The site on this target, a dienelactone hydrolase domain-containing protein from an unclassified Devosia, posed a mixed chemical problem. Its helices and loops presented aromatic rings among acidic, basic and hydroxyl-bearing side chains, so an antibody Fv had to cover greasy surface without stranding polar groups. All structures and mutational effects described here came from computation, and none from experiment.

Target sequence: MTEQLEIVLPPDGSGPGVLVIHPWWGCNQTVLDFGRRLAERGFVVGLADAFEGNVATERDTAQGLLERYWQSAPALLADNVRTLAAHAAVTGGVSGLGFSFGGFQLLQLQEELPLRRVVTYYADREVRLKVPVLGHFAETDPFADDQDGMIRKLEAAGAPSTAIVYPHTTHWFAEADRPEYDAAAAEAAFERSVAFLRAD

Starting Fv: VH: EVKLVESGGGLVKPGGSLKLSCAASGFNFRIYRMSWVRQTADKRLEWVASINLENKARYSGSVKGRFTISRDIARNILYLQMSSLRSEDTAMYYCARIFIYDPGMHHWGQGTLVTVSS VL: DVVVTQTPLSLPVSLGDQASISCRSSEVFKSRHRKLFLEWYLQKPGQSPKLLIYKASDRYPGVPDRFSGSGSGTDFTLKISRVEAEDLGVYYCFDSYIKTRKFGGGTKLEIK

In silico complex, binder last:
């Protein structure tokens, strides 16, 4: 794997690492802006791109990208974690933050690699939790496989792991380019994510 | 072209067993949740079982403990192992796919008939 | 116990008529997004069921615009503005919520 990971430095030039993994829409401008905003809060941010620069705005295109890159994405994302962890600007460990598909991937990666913490947006997966996880969930999510089961798993793990359900939201609520976007929920989730990622 | 083909149906006595197969082609089997749905002679539809990307299974109350859903990802085959069959299990059995991030059973097979009779 | 009820069970029509089919699904939780789990299927004679409407109102690609779905909460409706011969068959609503997963009893749309 090559050093193709885009990395955004915080104002002070160094800090804890966070790998940001995009939803099935790809690493689009919304994800890039999210990552830059996160870097401004003191993190060295890696912006994963499992789709070779391809992005989608429509469901059928997004499905095609997911089908094309599903097989290769886990190995590429694992390499992105290692690349970020080896980066000279990273102090301490590397955490992950992921939306939908990205959260699904991180839930598996945390079982296999030494991630420090994981933040997920509207993601569930049947995994053993080996690190603290903050889960952000929509109140009503038709795309979820077992959201209630994931919430119970996070609650059973106890602090610092936690699950937050956002009233009046659905899948994609944190992505500013989507019609599902809920600005109040997205802002609350972002601030909770920053606090969680800073904690020891 | 997306294609789902069920097979393995037939006549079986009460208490017997039968294994259904659903051969899938034209898509990446790994990124779809799969379901079995059955249709009785009165045309009622009943969801039977579902399996997710990580082989976690769910069952309707009417079949839980008697049926097992599984899949072979390498061969693109979904299975339904049925045991302790009852006359009420007589139905046309369909497999259907659900994309991970798009609700609804978008594609269905043509079905395979299971008849449970003495 | 959760019940999904469809009415009518049989709907005789002439070609060109408007048709309306009702689905009532017991509410297991309150949410303005409840409708995201309500789907409609059509099974034409000799065929397997096919997805027609999802999220209560969104047409699956290729479904003609004479089909429209509406409703929220516990009550949902499928309308056909002008029935054509290819529309004949049995219509099913389906509540896909994980704690429900039940079909309505079906509505047979047939020629008078």
């Amino acid at each position: 794997m090559t050093e193709q990971l885009e990395i955004v430095l915080p104002p002070d030039g160094s800090g804890p690492g966070v790998l940001v993994i995009h939803p099935w829409w790809g690493c689009n401008q919304t994800v890039l802006d999210f990552g830059r905003r996160l870097a401004e809060r003191g993190f060295v941010v890696g912006l994963a791109d499992a789709f070779e620069g391809n992005v989608a705005t429509e469901r059928d295109t997004a499905q095609g990208l997911l089908e094309r890159y599903w097989q290769s994405a886990p190995a590429l994302l694992a390499d992105n974690v290692r690349t970020l962890a080896a980066h000279a600007a990273v102090t301490g460990g590397v955490s992950g933050l992921g939306f939908s598909f990205g959260g699904f991937q991180l839930l598996q990666l945390q079982e296999e690699l030494p991630l420090r913490r994981v933040v997920t947006y509207y993601a569930d997966r049947e995994v053993r939790l080996k690190v603290p996880v903050l889960g952000h969930f929509a109140e009503t999510d038709p795309f979820a496989d077992d959201q209630d089961g994931m919430i119970r798993k996070l609650e059973a793990a106890g602090a610092p792991s936690t699950a937050i359900v956002y009233p009046h939201t659905t899948h994609w609520f944190a992505e500013a380019d989507r019609p599902e976007y809920d600005a109040a929920a997205a802002e609350a989730a972002f601030e909770r994510s920053v606090a969680f990622l800073r904690a020891d | 072209e997306v294609k789902l083909v069920e097979s393995g149906g037939g006549l079986v006595k009460p208490g017997g067993s039968l294994k259904l197969s659903c051969a899938a082609s034209g898509f990446n089997f790994r990124i779809y949740r799969m379901s079995w749905v059955r249709q009785t002679a009165d045309k009622r539809l009943e969801w039977v079982a579902s399996i997710n990307l990580e082989n976690k299974a769910r069952y309707s109350g009417s079949v839980k403990g008697r049926f097992t859903i599984s899949r072979d990802i390498a061969r693109n085959i979904l299975y339904l192992q049925m045991s302790s069959l009852r006359s009420e299990d007589t139905a046309m059995y369909y497999c259907a796919r659900i994309f991970i991030y798009d609700p609804g059973m978008h594609h269905w097979g043509q079905g395979t008939l299971v008849t449970v009779s003495s | 116990d959760v019940v999904v009820t469809q009415t009518p069970l049989s709907l005789p029509v002439s070609l060109g008529d408007q048709a309306s089919i009702s689905c009532r699904s017991s509410e297991v939780f309150k949410s303005r997004h409840r409708k995201l789990f309500l789907e409609w299927y059509l099974q034409k004679p000799g065929q397997s069921p096919k997805l027609l409407i999802y999220k209560a109102s969104d047409r699956y690609p290729g479904v003609p615009d004479r089909f429209s779905g509406s409703g929220s909460g516990t009550d949902f409706t499928l309308k056909i503005s002008r029935v054509e011969a290819e529309d004949l068959g049995v219509y099913y609503c389906f509540d896909s919520y994980i704690k429900t997963r039940k079909f309505g009893g079906g509505t047979k749309l047939e020629i008078k």

Numbering runs sequentially along each chain, rather than by an antibody scheme. Binder residues are marked heavy-chain or light-chain, and unmarked residues belong to the target.

## Proline in CDR-H2, arginine in CDR-L1

The first variant combined heavy-chain Glu54→Pro and light-chain Ser31→Arg, and the predicted call was much weaker binding. The glutamate had formed a salt bridge with Arg125 and a hydrogen bond to the Glu126 backbone, while the serine had hydrogen-bonded to Thr140. Neither replacement held a steady contact, and either loss could have contributed. The starting design remained the incumbent.

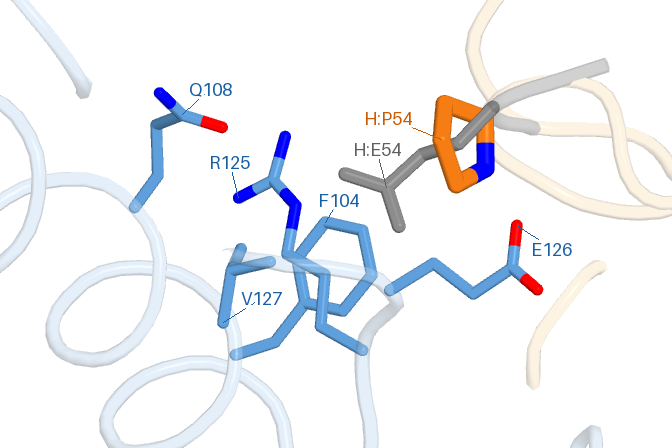
Heavy-chain Glu54→Pro near Arg125 and Glu126, with the old side chain gray, the new one orange and target residues blue. Only one of the repeated predictions is pictured each time, with dashes for its possible hydrogen bonds; the text follows the consensus of the predictions, so the two can differ.

## Tryptophans in CDR-H3 and CDR-L1

Following heavy-chain Tyr101→Trp and light-chain Phe37→Trp, the binder was expected to bind less tightly. The heavy-chain tryptophan reached Phe104 but gave up Phe143 and the tyrosine's hydrogen bond to the Phe101 backbone. The light-chain tryptophan kept the same partners, suggesting, without isolating, a cost from the missing hydroxyl. Neither was kept.

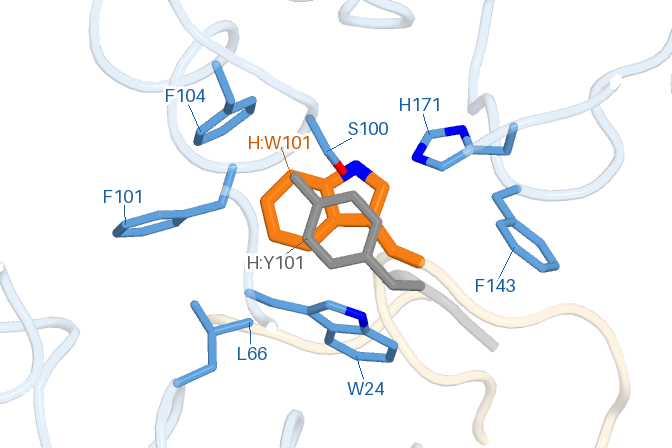
Heavy-chain Tyr101→Trp among Trp24, Leu66, Phe101, Phe104 and Phe143.

## Arginine in CDR-H2, tyrosine in CDR-L1

Heavy-chain Lys56→Arg with light-chain His33→Tyr rendered the binder more potent in the prediction. Arginine preserved the lysine's salt bridges to Glu126 and Asp146 and also lay against Asp146, as its broad, flat guanidinium allows. Tyrosine covered the histidine's patch around Thr140 and Thr170, though without its hydrogen bond to the His168 backbone. The credit could not be divided, and both entered the incumbent.

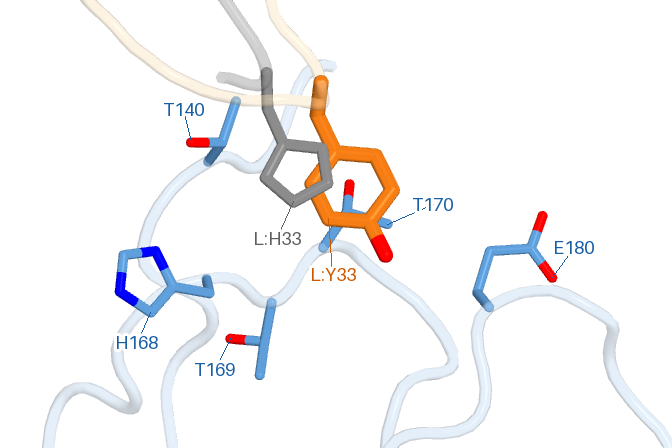
Light-chain His33→Tyr beside Thr140, His168, Thr169 and Thr170.

## Phenylalanine in CDR-H3

Once heavy-chain Pro103→Phe was in the sequence, computed affinity was higher. In the incumbent, proline had touched only Phe143, whereas the phenyl ring also reached Pro142 and Arg59. The heavy-chain Tyr101 backbone gained a hydrogen bond to Arg59 as well. The larger ring probably filled unused space, and it was carried forward.

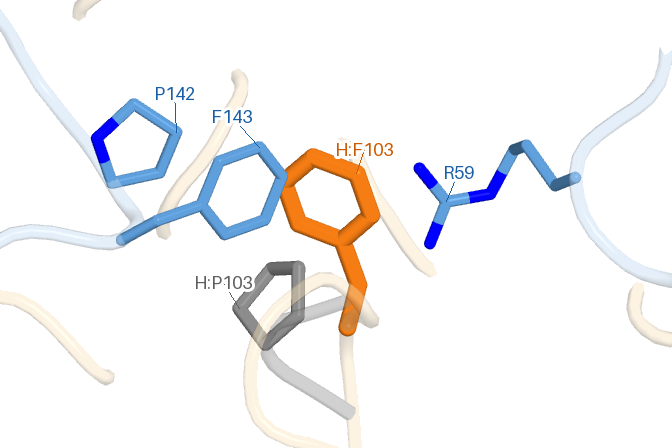
Heavy-chain Pro103→Phe beside Arg59, Pro142 and Phe143.

## Serine in CDR-H2, valine in CDR-L1

Consider heavy-chain Arg56→Ser with light-chain Tyr33→Val: relative to the incumbent, predicted affinity was sharply lowered. Short, neutral serine abandoned the salt bridges to Glu126 and Asp146, and valine retained Thr140 and Thr170 but lost Thr169. Leaving the acidic patch without this positive partner was a plausible cause, though not an isolated one. The incumbent stood.

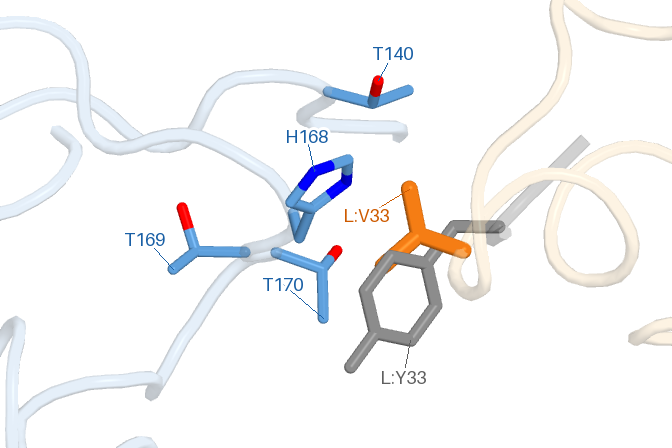
Light-chain Tyr33→Val near Thr140, Thr169 and Thr170.

## Phenylalanine in CDR-H1, asparagine in CDR-L1

As for heavy-chain Tyr32→Phe with light-chain Arg32→Asn, the modelled binder held the target far more loosely. Phenylalanine still rested against Gln63 and Glu67 but lacked the hydroxyl that had hydrogen-bonded to them. Asparagine lost the arginine's contact with His168, and neighbouring light-chain residues let go of Thr140. Either mutation might have been responsible, and both were discarded.

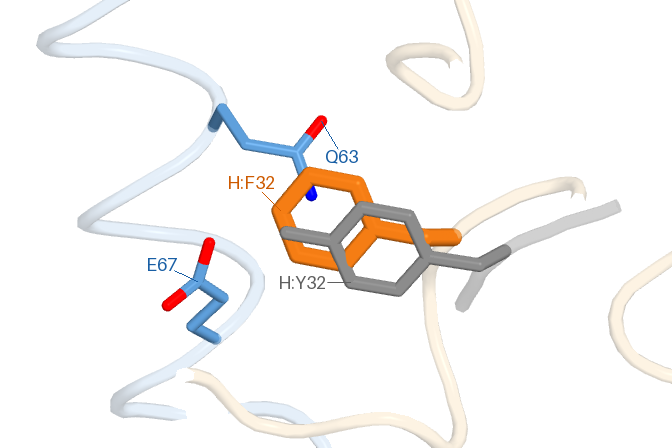
Heavy-chain Tyr32→Phe facing Gln63 and Glu67.

## Aspartate in CDR-L1

For light-chain Phe29→Asp, the predicted call was essentially unchanged binding. The ring had leaned on Thr140, while aspartate found no lasting partner. That contact apparently mattered little, or was offset by light-chain Tyr33 meeting His168. The incumbent kept its phenylalanine.

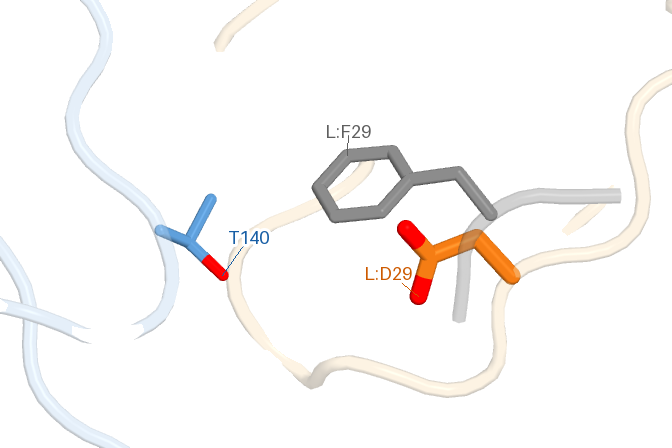
Light-chain Phe29→Asp near Thr140.

## Glutamate in CDR-H1, asparagine in CDR-H3

After heavy-chain Arg33→Glu and heavy-chain Asp102→Asn, the binder was expected to bind far less tightly. The arginine had grazed Phe143 and Asp145, and the aspartate had formed a salt bridge with Arg59. The variant could not be placed reliably on the target, so its contacts were unknown. Repulsion between the new glutamate and Asp145 was only a conjecture, and the incumbent stayed.

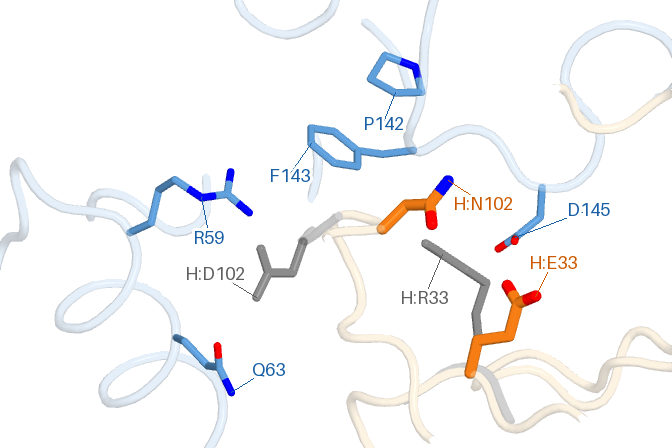
Heavy-chain Arg33→Glu and Asp102→Asn, laid onto the earlier design's pose near Arg59, Phe143 and Asp145.

## Proline in CDR-H1

Heavy-chain Ile31→Pro left predicted potency about where it was. Proline kept the isoleucine's contact with Trp70 but lost Leu66 and Glu67, while heavy-chain Phe99 picked up Glu67. Covering Trp70 may have been enough here. The mutation was not adopted.

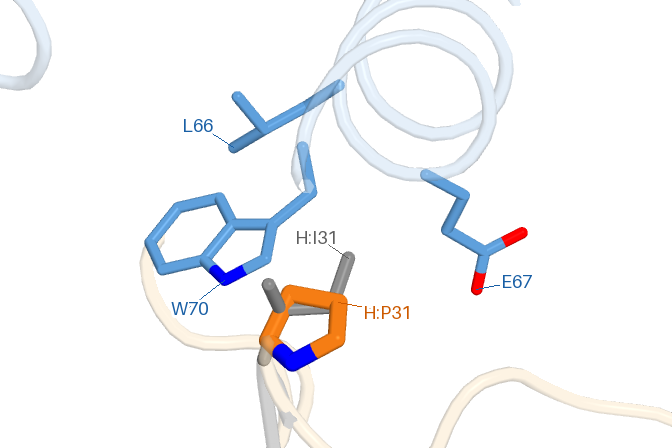
Heavy-chain Ile31→Pro beside Leu66, Glu67 and Trp70.

## Tyrosine in CDR-H3

With heavy-chain Asp102→Tyr in place, computed affinity was lower. The salt bridge to Arg59 gave way to a ring that merely brushed Pro142 and Phe143, and the heavy-chain Tyr101 backbone lost its hydrogen bond to Arg59. The bulky side chain may have disturbed the loop while offering little in return. Aspartate remained in the incumbent.

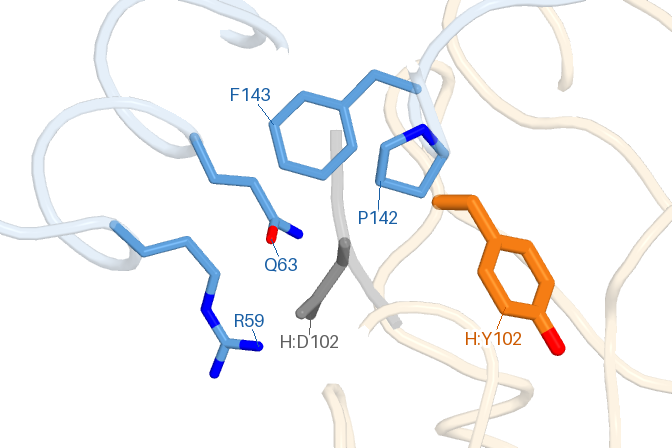
Heavy-chain Asp102→Tyr near Arg59, Pro142 and Phe143.

## Tyrosine in CDR-H2, leucine in CDR-H3

Take heavy-chain Glu54→Tyr with heavy-chain Tyr101→Leu, which lowered predicted affinity. The new tyrosine retained Phe104 but forfeited the salt bridge to Arg125. Leucine kept Trp24 and Phe143 and reached Trp172, yet lost Leu66 and the hydrogen bonds to Arg59, Ser100 and the Phe101 backbone. As with tryptophan earlier, hydrophobic contact seemed a poor substitute for a hydroxyl, although neither variant tested this alone. Both mutations were dropped.

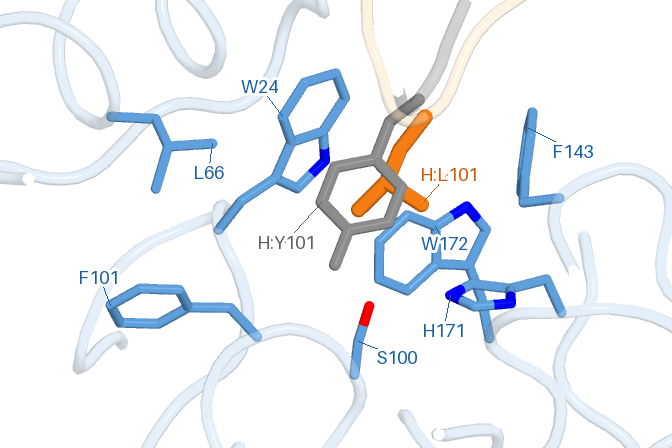
Heavy-chain Tyr101→Leu among Trp24, Leu66, Ser100, Phe101, Phe143 and Trp172.

## Leucine in CDR-H1, glycine in CDR-H3

Regarding heavy-chain Asn28→Leu with heavy-chain Asp102→Gly, the modelled binder held the target more tightly. Asparagine had made no stable contact, whereas leucine settled against Glu67 and Trp70. Glycine surrendered the Arg59 salt bridge and only skimmed Arg59 and Phe143, so that bridge was dispensable in this combination. New hydrophobic burial, loop flexibility or both could have helped. The pair joined the incumbent.

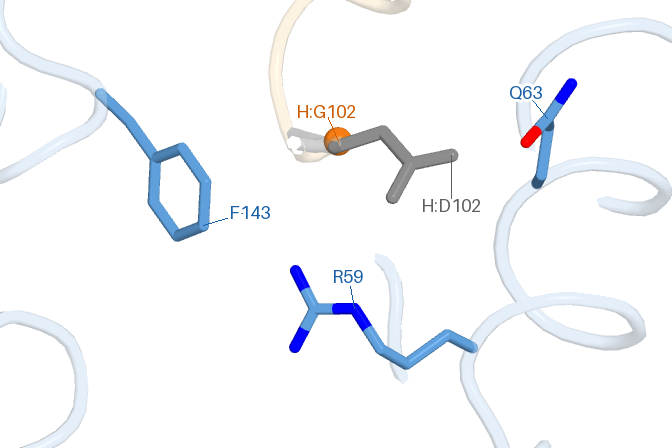
Heavy-chain Asp102→Gly near Arg59, Gln63 and Phe143.

## Threonine in CDR-H1, leucine in CDR-L3

For heavy-chain Leu28→Thr with light-chain Ile98→Leu, the predicted call was reduced binding. Threonine still touched Glu67 but no longer Trp70, and the light-chain position stayed at the fringe near Asp145. Uncovering the indole looked the likelier cost, although heavy-chain Glu54 also lost hold of Glu126. The incumbent was retained.

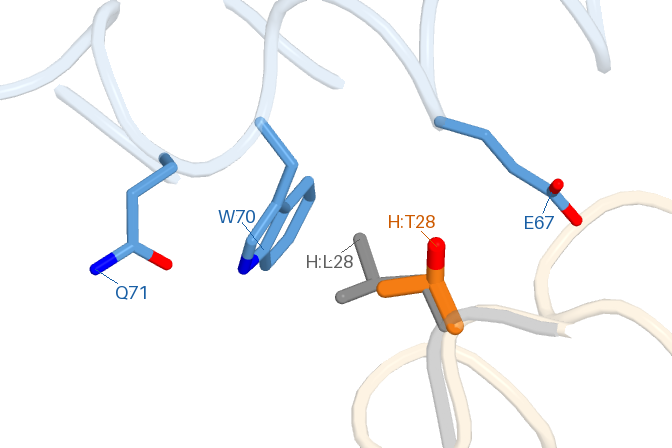
Heavy-chain Leu28→Thr beside Glu67, Trp70 and Gln71.

## Alanine in CDR-H1, methionine in CDR-H3

Following heavy-chain Leu28→Ala and heavy-chain Phe99→Met, the binder was expected to bind less tightly. Alanine, like threonine, fell short of Trp70. Phenylalanine had nestled against Trp24, Gln63 and Leu66, whereas flexible methionine made only glancing contact with Arg59. Lost hydrophobic packing at either position could have explained the decline, and neither mutation was kept.

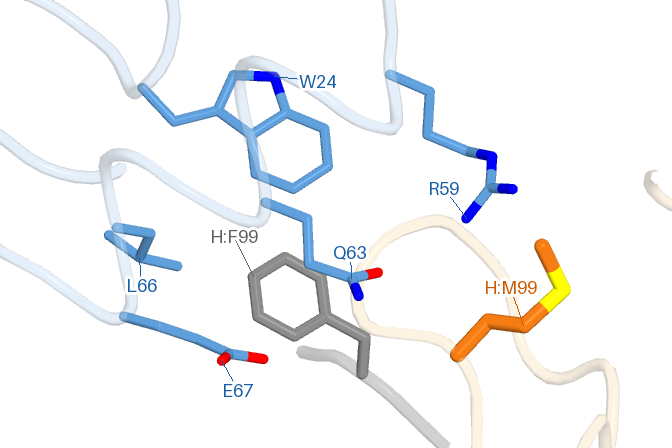
Heavy-chain Phe99→Met near Trp24, Arg59, Gln63 and Leu66.

## What the predictions favored

The best design carried heavy-chain Asn28→Leu, Lys56→Arg, Asp102→Gly and Pro103→Phe, plus light-chain His33→Tyr. Its interface was confidently modelled, and its predicted binding far surpassed that of the start.

Final Fv: VH: EVKLVESGGGLVKPGGSLKLSCAASGFLFRIYRMSWVRQTADKRLEWVASINLENRARYSGSVKGRFTISRDIARNILYLQMSSLRSEDTAMYYCARIFIYGFGMHHWGQGTLVTVSS VL: DVVVTQTPLSLPVSLGDQASISCRSSEVFKSRYRKLFLEWYLQKPGQSPKLLIYKASDRYPGVPDRFSGSGSGTDFTLKISRVEAEDLGVYYCFDSYIKTRKFGGGTKLEIK

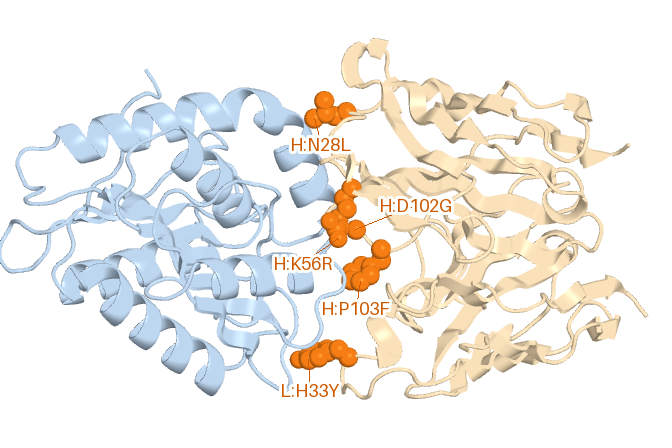
The final complex, with the target pale blue, the binder pale orange and side chains that differ from the start as orange spheres.

The predictions favored hydrophobic cover on the target's rings: heavy-chain Leu28 on Trp70, heavy-chain Phe99 on Trp24 and, with the clearest single-mutation support, heavy-chain Phe103 between Arg59, Pro142 and Phe143. Paired mutations suggested keeping hydroxyl-bearing rings at heavy-chain 32 and 101, for Gln63, Glu67 and the Phe101 backbone. They also pointed to arginines at heavy-chain 33 and 56 for Asp145, Glu126 and Asp146, glutamate at heavy-chain 54 beside Arg125, and tyrosine at light-chain 33 over Thr140 and Thr170.

Light-chain 29 and heavy-chain 31 each tolerated the substitution tried. The predictions argued against a bulky ring at heavy-chain 102 and, less directly, against shrinking the hydrophobic side chains at heavy-chain 28 and 99, removing those tyrosine hydroxyls, or withdrawing positive charge from the acidic patch.